# Side-chain swaps in a minibinder against a 2TM domain-containing protein

The site on this Actinomycetes 2TM domain-containing protein posed two chemical problems. One helical stretch was rich in lysine and arginine, while the next was largely hydrophobic, so a binder had to accommodate both charge and nonpolar surface. The starting design was a 91-residue minibinder with two helices along the site. All structures and outcomes below were computed from a structural model and, though plausible, were not checked by experiment.

Target sequence: MSDIGSHPYPDPLGDEAELRRLALKRLKAKRDLKAHVLAYVAVNAFLVVLWYMTSGGFFWPIFPILGWGIGLAFHVMDVVSPEPGPAEVAAEMERLRRPSGV

Starting binder sequence: SEEELEEEEKEFEKFERFIEGVISFFYSLVPIVLFHAEKNGKNSKKAKAVLKLLLSFIDFIEDVLEDTRRERRAIRRLREAEEREEEAASQ

Structure prediction before any mutation:
């Protein structure tokens, strides 16, 4: 147990490198979704303001809202489908807070 | 590696600046709507609805920014832990 330098390959029970890789992959996927949501909200908010300033009549921004919204919905489903929920995130946060000396 | 984590931390910092830009864009829309509503007078219900929507989006985007900052701090902690392991191994 005291001789860590004798292990030339990752320990299956303590494979922290693979768990770190998974956590980073999920953070990147979440960031990509956040970027998509922000773009969607920004563009459609601009269009709603434009509708208000130009006519305020027929709510034509509904078309890009629904059209792009379907695409965004698929992106949300794609990110959440593997079902790593808040519990997996909490487990990763717990690992990050533990000293490496255990 | 530490270099890989440093690159990820920088990418999250760039993303935070982008989110800050989106917030500023929304804040700039508020006075535009107010000015238009004041000058034209008749659309006060629509102006109020649009303003409530803009303010709600600002609140949401600020939550996204805070969540992103938490994630960047988590990446920083991972990098610092790897620095400690490397220093211990080099002694």
């Amino acid at each position: 147990m005291s001789d860590i330098g004798s292990h030339p390959y990752p320990d299956p029970l303590g494979d922290e490198a693979e768990l770190r890789r998974l956590a980073l992959k999920r953070l990147k996927a979440k960031r990509d979704l956040k970027a998509h949501v922000l773009a969607y909200v920004a563009v459609n908010a601009f269009l709603v303001v434009l509708w208000y300033m130009t006519s305020g009549g027929f709510f034509w921004p509904i078309f890009p809202i629904l059209g792009w919204g379907i695409g965004l919905a698929f992106h949300v489903m794609d990110v959440v489908s593997p079902e790593p929920g808040p519990a997996e995130v909490a487990a990763e946060m717990e690992r990050l807070r533990r000293p490496s000396g255990v | 590696s530490e270099e890989e984590l440093e690159e990820e931390e920088k990418e999250f910092e760039k993303f935070e600046r982008f989110i800050e830009g989106v917030i500023s864009f929304f804040y700039s829309l508020v006075p535009i709507v107010l000015f238009h509503a004041e000058k034209n007078g008749k659309n006060s219900k629509k102006a109020k609805a649009v303003l409530k929507l803009l303010l709600s989006f600002i609140d949401f985007i600020e939550d996204v920014l805070e969540d992103t900052r938490r994630e960047r701090r988590a990446i920083r902690r991972l990098r610092e832990a790897e620095e400690r392991e490397e220093e211990a191994a080099s002694q």

Each variant was built on the running best, initially the starting design, and compared with it. Swaps were always in the binder, and target residues are labelled as such.

(1) K46->Y, F57->V, L78->F and E82->Y altered helix 2. K46 had touched target Y52 and hydrogen-bonded to the target G56 backbone, F57 had covered target V41 and A45, L78 had grazed target R20, and E82 had paired with it. Predicted affinity was lower. Y46 reached target W51 but lost the hydrogen bond, and neither F78 nor Y82 held a steady contact. The lost polar interactions may have contributed.

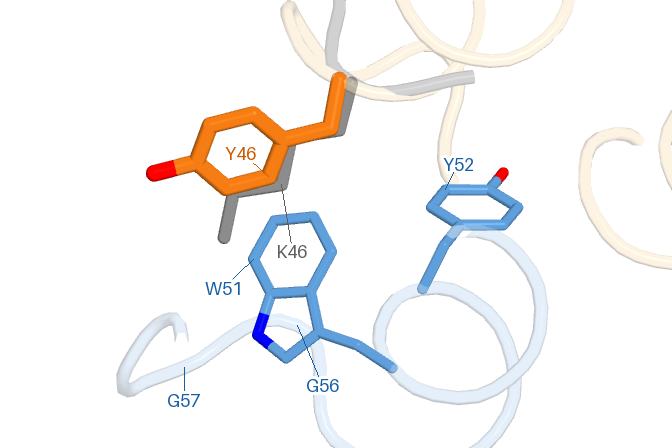
K46->Y beside target W51, Y52, G56 and G57, with the old side chain gray, the new one orange and target residues blue. Dashes in these pictures mark polar contacts in a single prediction; the text counts only contacts that most of the models share.

(2) E8->D, E11->Y, V33->R and N43->A came together. E8 had formed a salt bridge with target K28, and V33 had rested on target V49 and Y52. E11 and loop residue N43 had only brushed target R31 and Y52, respectively. Predicted affinity was far lower, and no reliable complex emerged. Placing arginine against a nonpolar patch was one plausible cause.

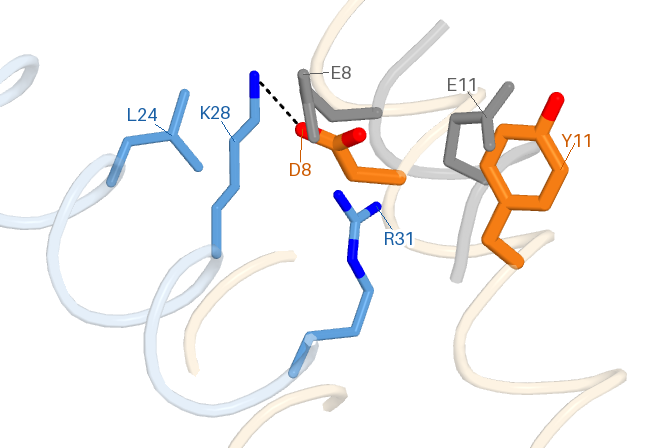
E8->D and E11->Y with target L24, K28 and R31.

(3) F25->V shrank a helix 1 residue lying on target F46, while E71->K reversed a helix 2 charge paired with target K30 and K34. The model gave much lower affinity and could not place the binder with confidence. Repulsion between lysines and loss of aromatic packing were both candidate explanations.

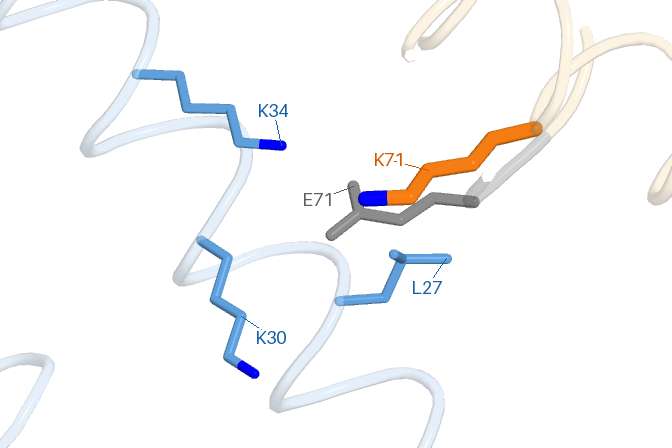
E71->K with target L27, K30 and K34.

(4) F15->L, S24->E, K46->G and E82->A were combined. F15 had lain across target R31, K34 and A35, and S24 had no regular partner. K46 had held target Y52 and G56, and E82 target R20. Predicted affinity dropped sharply. L15 kept all three partners, but G46 and A82 lost their polar interactions. Glycine may also have destabilized helix 2.

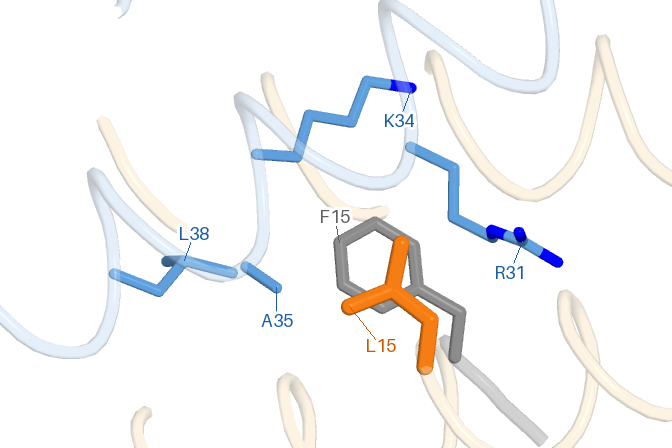
F15->L with target R31, K34, A35 and L38.

(5) F18->Y added a hydroxyl to a ring touching target L38, and E71->D shortened the acid contacting target L27, K30 and K34. Predicted affinity was higher, and this variant became the running best. Both residues kept their partners, and binder F12 gained target K28. These contacts left the improvement largely unexplained, although they showed that aspartate could still reach both lysines.

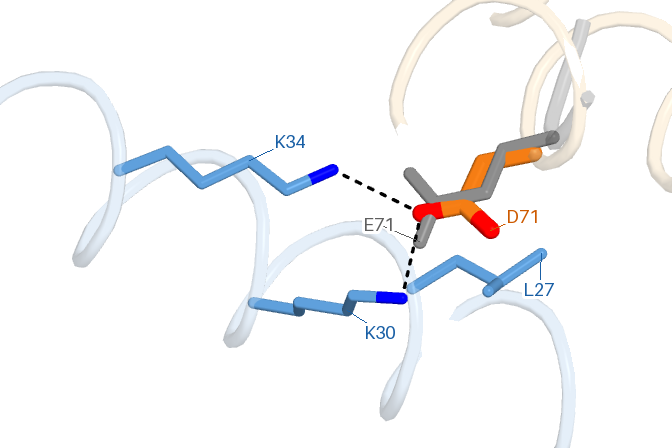
E71->D with target L27, K30 and K34.

(6) F26->L, Y27->R, K46->A and A47->G spanned both helices. F26 had covered target V41, A42 and A45, whereas Y27 had no steady contact. K46 and A47 had met target Y52, with K46 also reaching target W51 and G56. Predicted affinity was about the same, so the running best stayed. L26 and G47 made only faint contact, but binder F15, V22 and L29 gained nonpolar contacts, perhaps compensating. The hydrogen bond from K46 appeared dispensable here.

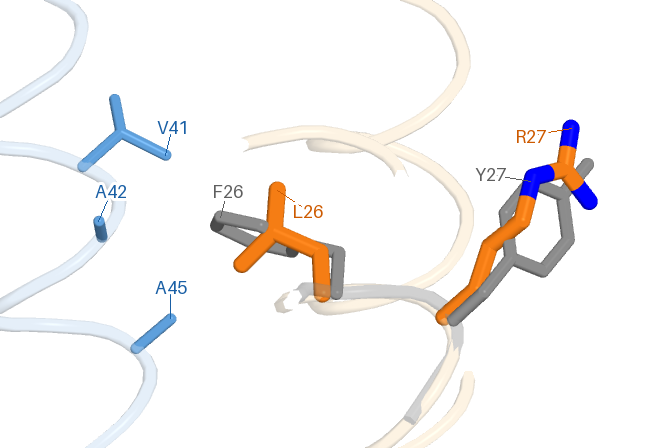
F26->L and Y27->R with target V41, A42 and A45.

(7) E11->S and I19->V trimmed helix 1 residues that had grazed target R31 and packed against target L38, respectively. Computed affinity was essentially unchanged, and neither swap was kept. S11 hydrogen-bonded to target R31 and V19 still reached target L38, suggesting that smaller side chains sufficed.

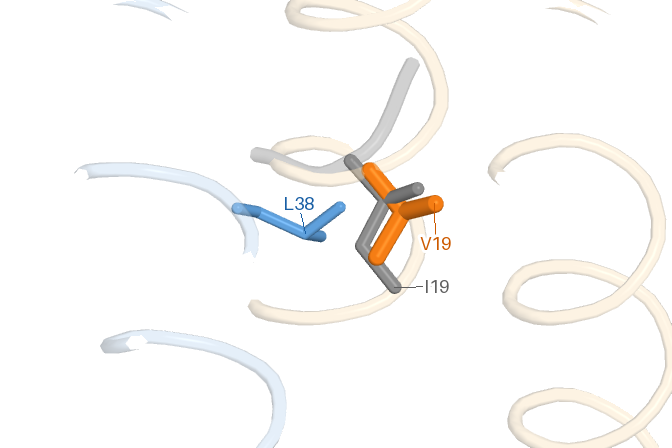
I19->V with target L38.

(8) F12->Y, F25->L, L53->E and E85->Q came next. F12 had contacted target L27, K28 and R31, and F25 target A42 and F46. L53 had skimmed target V48, while E85 had paired with target R20 near target L13 and E16. Predicted affinity was far lower. Y12 retained only target R31, L25 lost target F46, and E53 and Q85 had no steady partners. As in variant 3, removing the F25 ring may have been costly.

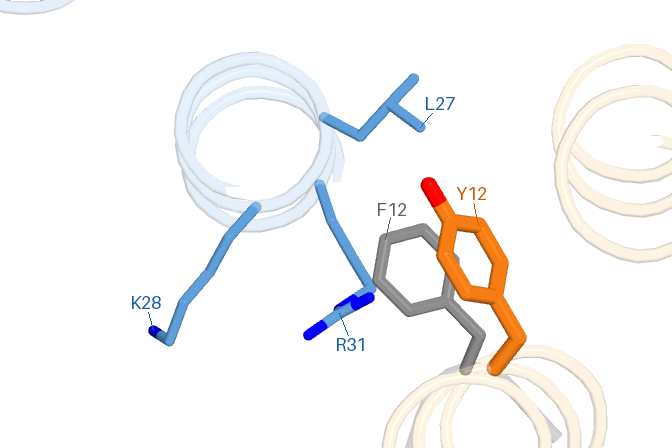
F12->Y with target L27, K28 and R31.

(9) E8->Q, E11->D, F15->A and H36->R all lay in helix 1. E8 had bridged target K28 and R31, and E11 and F15 had also met target R31, E11 only lightly. H36 had touched target Y52 and hydrogen-bonded to the target M53 backbone. Modelled affinity fell steeply, with no dependable binding arrangement. Disturbing both ends of the helix's contact face probably removed too much support.

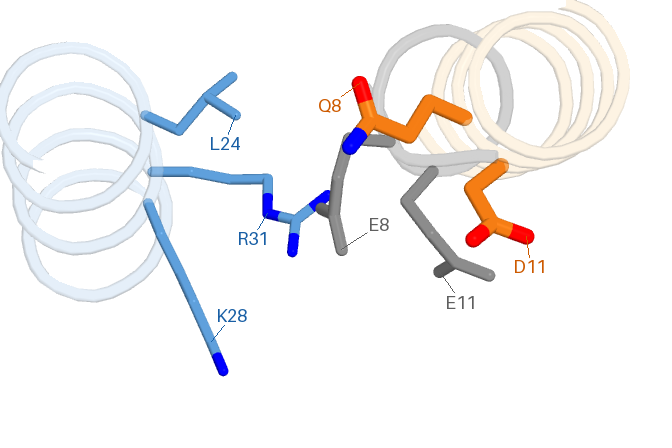
E8->Q and E11->D with target L24, K28 and R31.

(10) K46->N replaced the lysine at target W51, Y52 and G56, and D67->Q neutralized an acid paired with target K30 and K34. Lower affinity was predicted. N46 touched only target Y52, Q67 made just a hydrogen bond to target K34, and binder T68 lost its own bond to that lysine. Since K46->A had been tolerated, the missing charge at position 67 was the likelier cause.

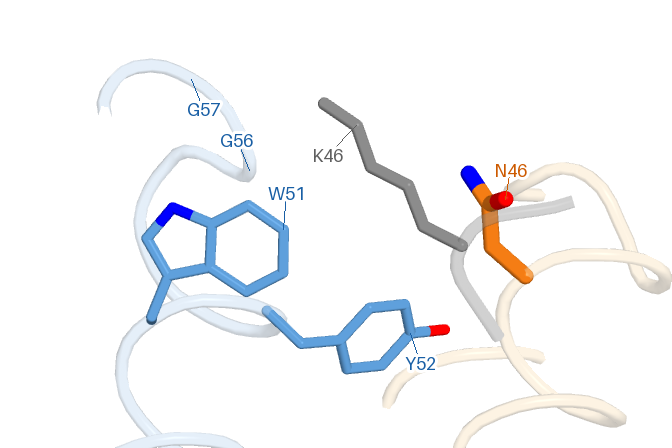
K46->N with target W51, Y52, G56 and G57.

(11) L5->Y, F12->Y, F15->L and F26->L reshaped helix 1. L5 had touched target L24; F12, target L27, K28 and R31; F15, target R31, K34 and A35; and F26, target V41, A42 and A45. Predicted affinity was higher, and all four swaps entered the running best. Y5 added target R20, Y12 hydrogen-bonded to the target L27 backbone, and binder E4 paired with target K28. These gains may have outweighed the leucines' reduced packing. F12->Y and F15->L had each appeared in a much poorer variant, so their companions evidently mattered.

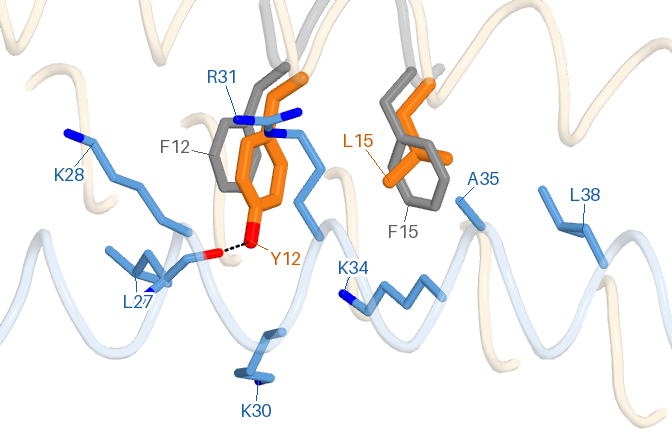
F15->L and F12->Y with target L27, K28, K30, R31, K34, A35 and L38.

(12) A37->W and V50->Y enlarged residues beside target Y52, which A37 had grazed and V50 had packed against along with target V48. Predicted affinity was much lower. W37 gained nothing, Y50 traded target V48 for W51, and binder V33 and K46 lost their packing on target Y52. The large rings probably crowded this region.

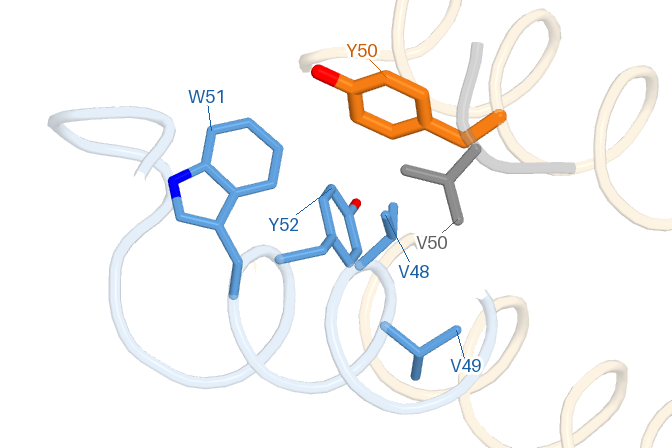
V50->Y with target V48, V49, W51 and Y52.

(13) Y5->H, E11->Y, I19->L and K46->R were combined. Y5 had touched target R20 and L24, E11 had paired with target R31, I19 had met target L38, and K46 had held target Y52 and G56. Computed affinity was lower. L19 and R46 kept their partners, but H5 lost target R20, and the salt bridges from positions 11 and 82 disappeared. A looser hold on the basic stretch was a possible reason.

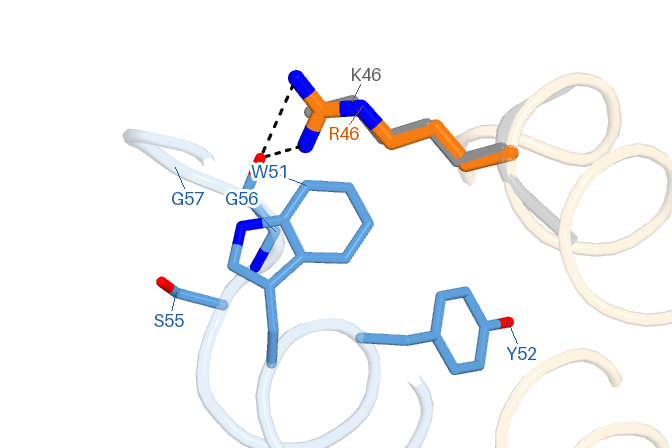
K46->R with target W51, Y52, S55, G56 and G57.

(14) E4->D shortened the acid at target L24 and K28, and F57->S removed the ring over target V41 and A45. Predicted affinity barely moved, and the running best stood. D4 paired with target R21 instead, while S57 only brushed target V41, suggesting that the ring was not essential.

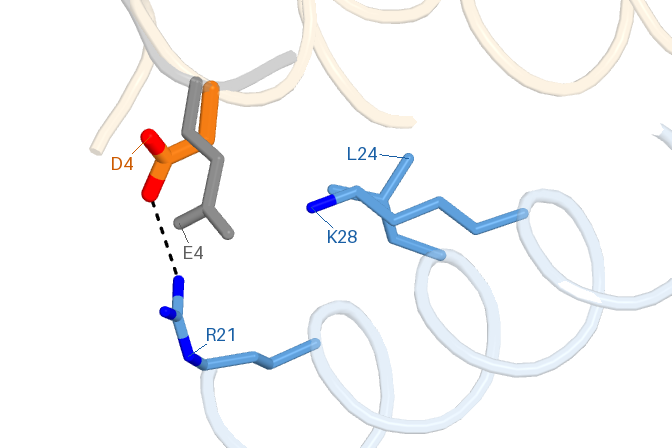
E4->D with target R21, L24 and K28.

(15) I61->V and E85->A trimmed helix 2 residues, the first packed against target L38 and V41 and the second paired with target R20. The prediction was for similar affinity, so neither was retained. A85 lost the salt bridge and V61 kept only target L38, but binder F60 picked up target V41, possibly compensating.

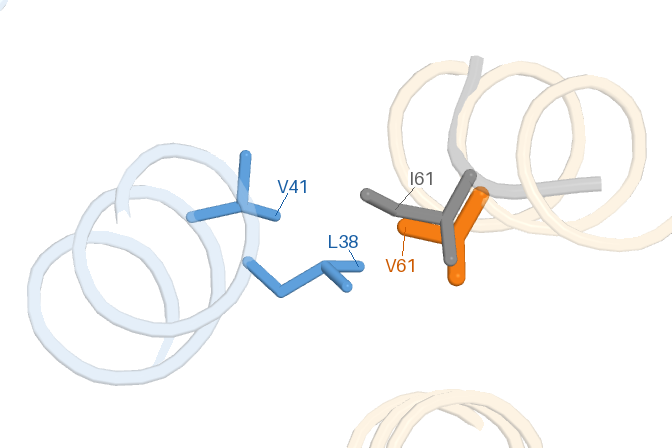
I61->V with target L38 and V41.

(16) E8->N, E11->D, L15->V and E85->D shortened four side chains. E8 and E11 had paired with target R31, L15 had touched target R31 and K34, and E85 had paired with target R20. Predicted affinity was lower. Both aspartates kept their salt bridges, whereas N8 could not form one and V15 lost target K34. Either loss could have been responsible.

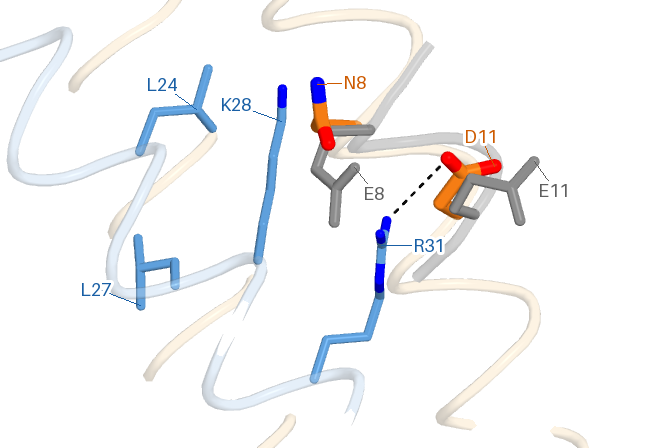
E8->N and E11->D with target L24, L27, K28 and R31.

(17) I75->L and L78->M changed helix 2 residues resting on target L27 and R20, respectively. Modelled affinity stayed about level, leaving the running best in place. M78 added target A23 and L24, but L75 made only light contact and binder Y5 lost both partners. Gains and losses seemed to cancel.

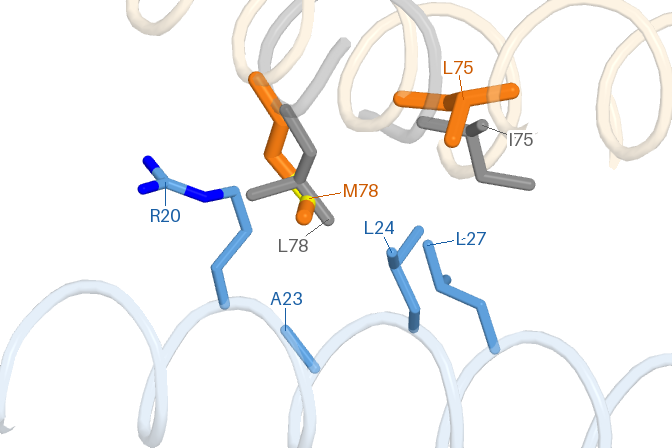
L78->M and I75->L with target R20, A23, L24 and L27.

(18) Y12->F and L15->F restored the starting residues beside target R31, together with K46->A at target Y52 and G56 and F57->L at target V41 and A45. Predicted affinity was comparable, and the swaps were not carried forward. Both phenylalanines packed more widely, perhaps offsetting the two lost backbone hydrogen bonds and L57's reduced reach.

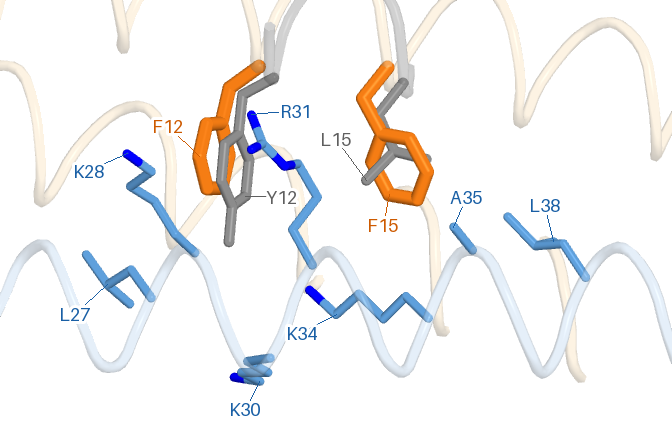
L15->F and Y12->F with target L27, K28, K30, R31, K34, A35 and L38.

(19) E11->S and Y12->W altered the acid paired with target R31 and the ring bonded to the target L27 backbone. I19->T and I61->S made two neighbours of target L38 polar. No clear change in affinity was predicted, and the running best remained. The salt bridge and hydrogen bond vanished, but S11, W12 and T19 still packed. Binder F60 and V64 gained contacts that may have covered for the small S61.

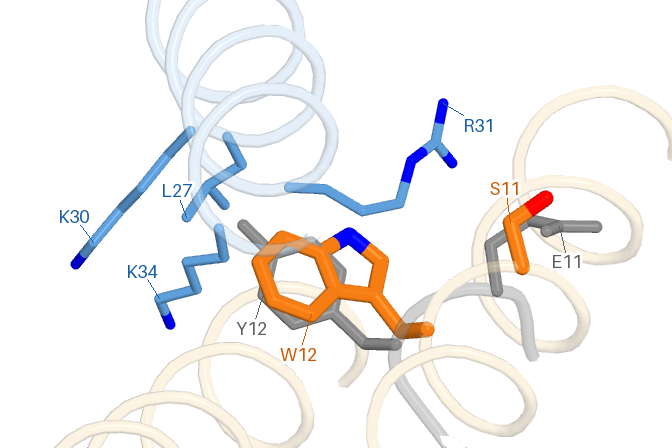
Y12->W and E11->S with target L27, K30, R31 and K34.

The best design overall was variant 11, which carried L5->Y, F12->Y, F15->L, F18->Y, F26->L and E71->D. Its interface was modelled with confidence, and its predicted affinity was far higher than that of the start.

Final binder sequence: SEEEYEEEEKEYEKLERYIEGVISFLYSLVPIVLFHAEKNGKNSKKAKAVLKLLLSFIDFIEDVLEDTRRDRRAIRRLREAEEREEEAASQ

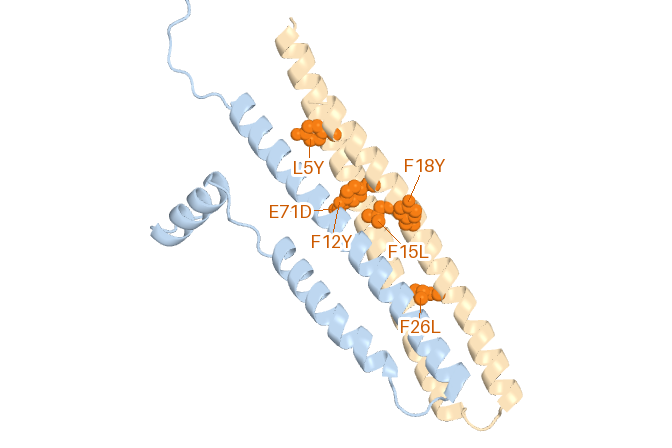
The final complex, with the target pale blue, the binder pale orange and side chains differing from the start as orange spheres.

Because swaps were always grouped, the preferences of single positions remained inferences. Along the target's basic stretch, the predictions favored binder acids: E8 near target K28 and R31, and D67 and D71 at target K30 and K34. They also favored an aromatic residue at binder position 12 and leucine or phenylalanine at 15, both against target R31, and possibly tyrosine at 5.

Along the hydrophobic stretch, they favored keeping binder F25 on target F46, compact V33 and V50 around target Y52, and H36 at the target M53 backbone. Binder positions 11, 19, 26, 46, 57, 61 and 85 accepted smaller residues in some combinations. The changes to avoid, judging by the predictions, were neutralizing or reversing the acids at 8, 67 and 71, shrinking F25, and putting arginine or extra large rings around target Y52.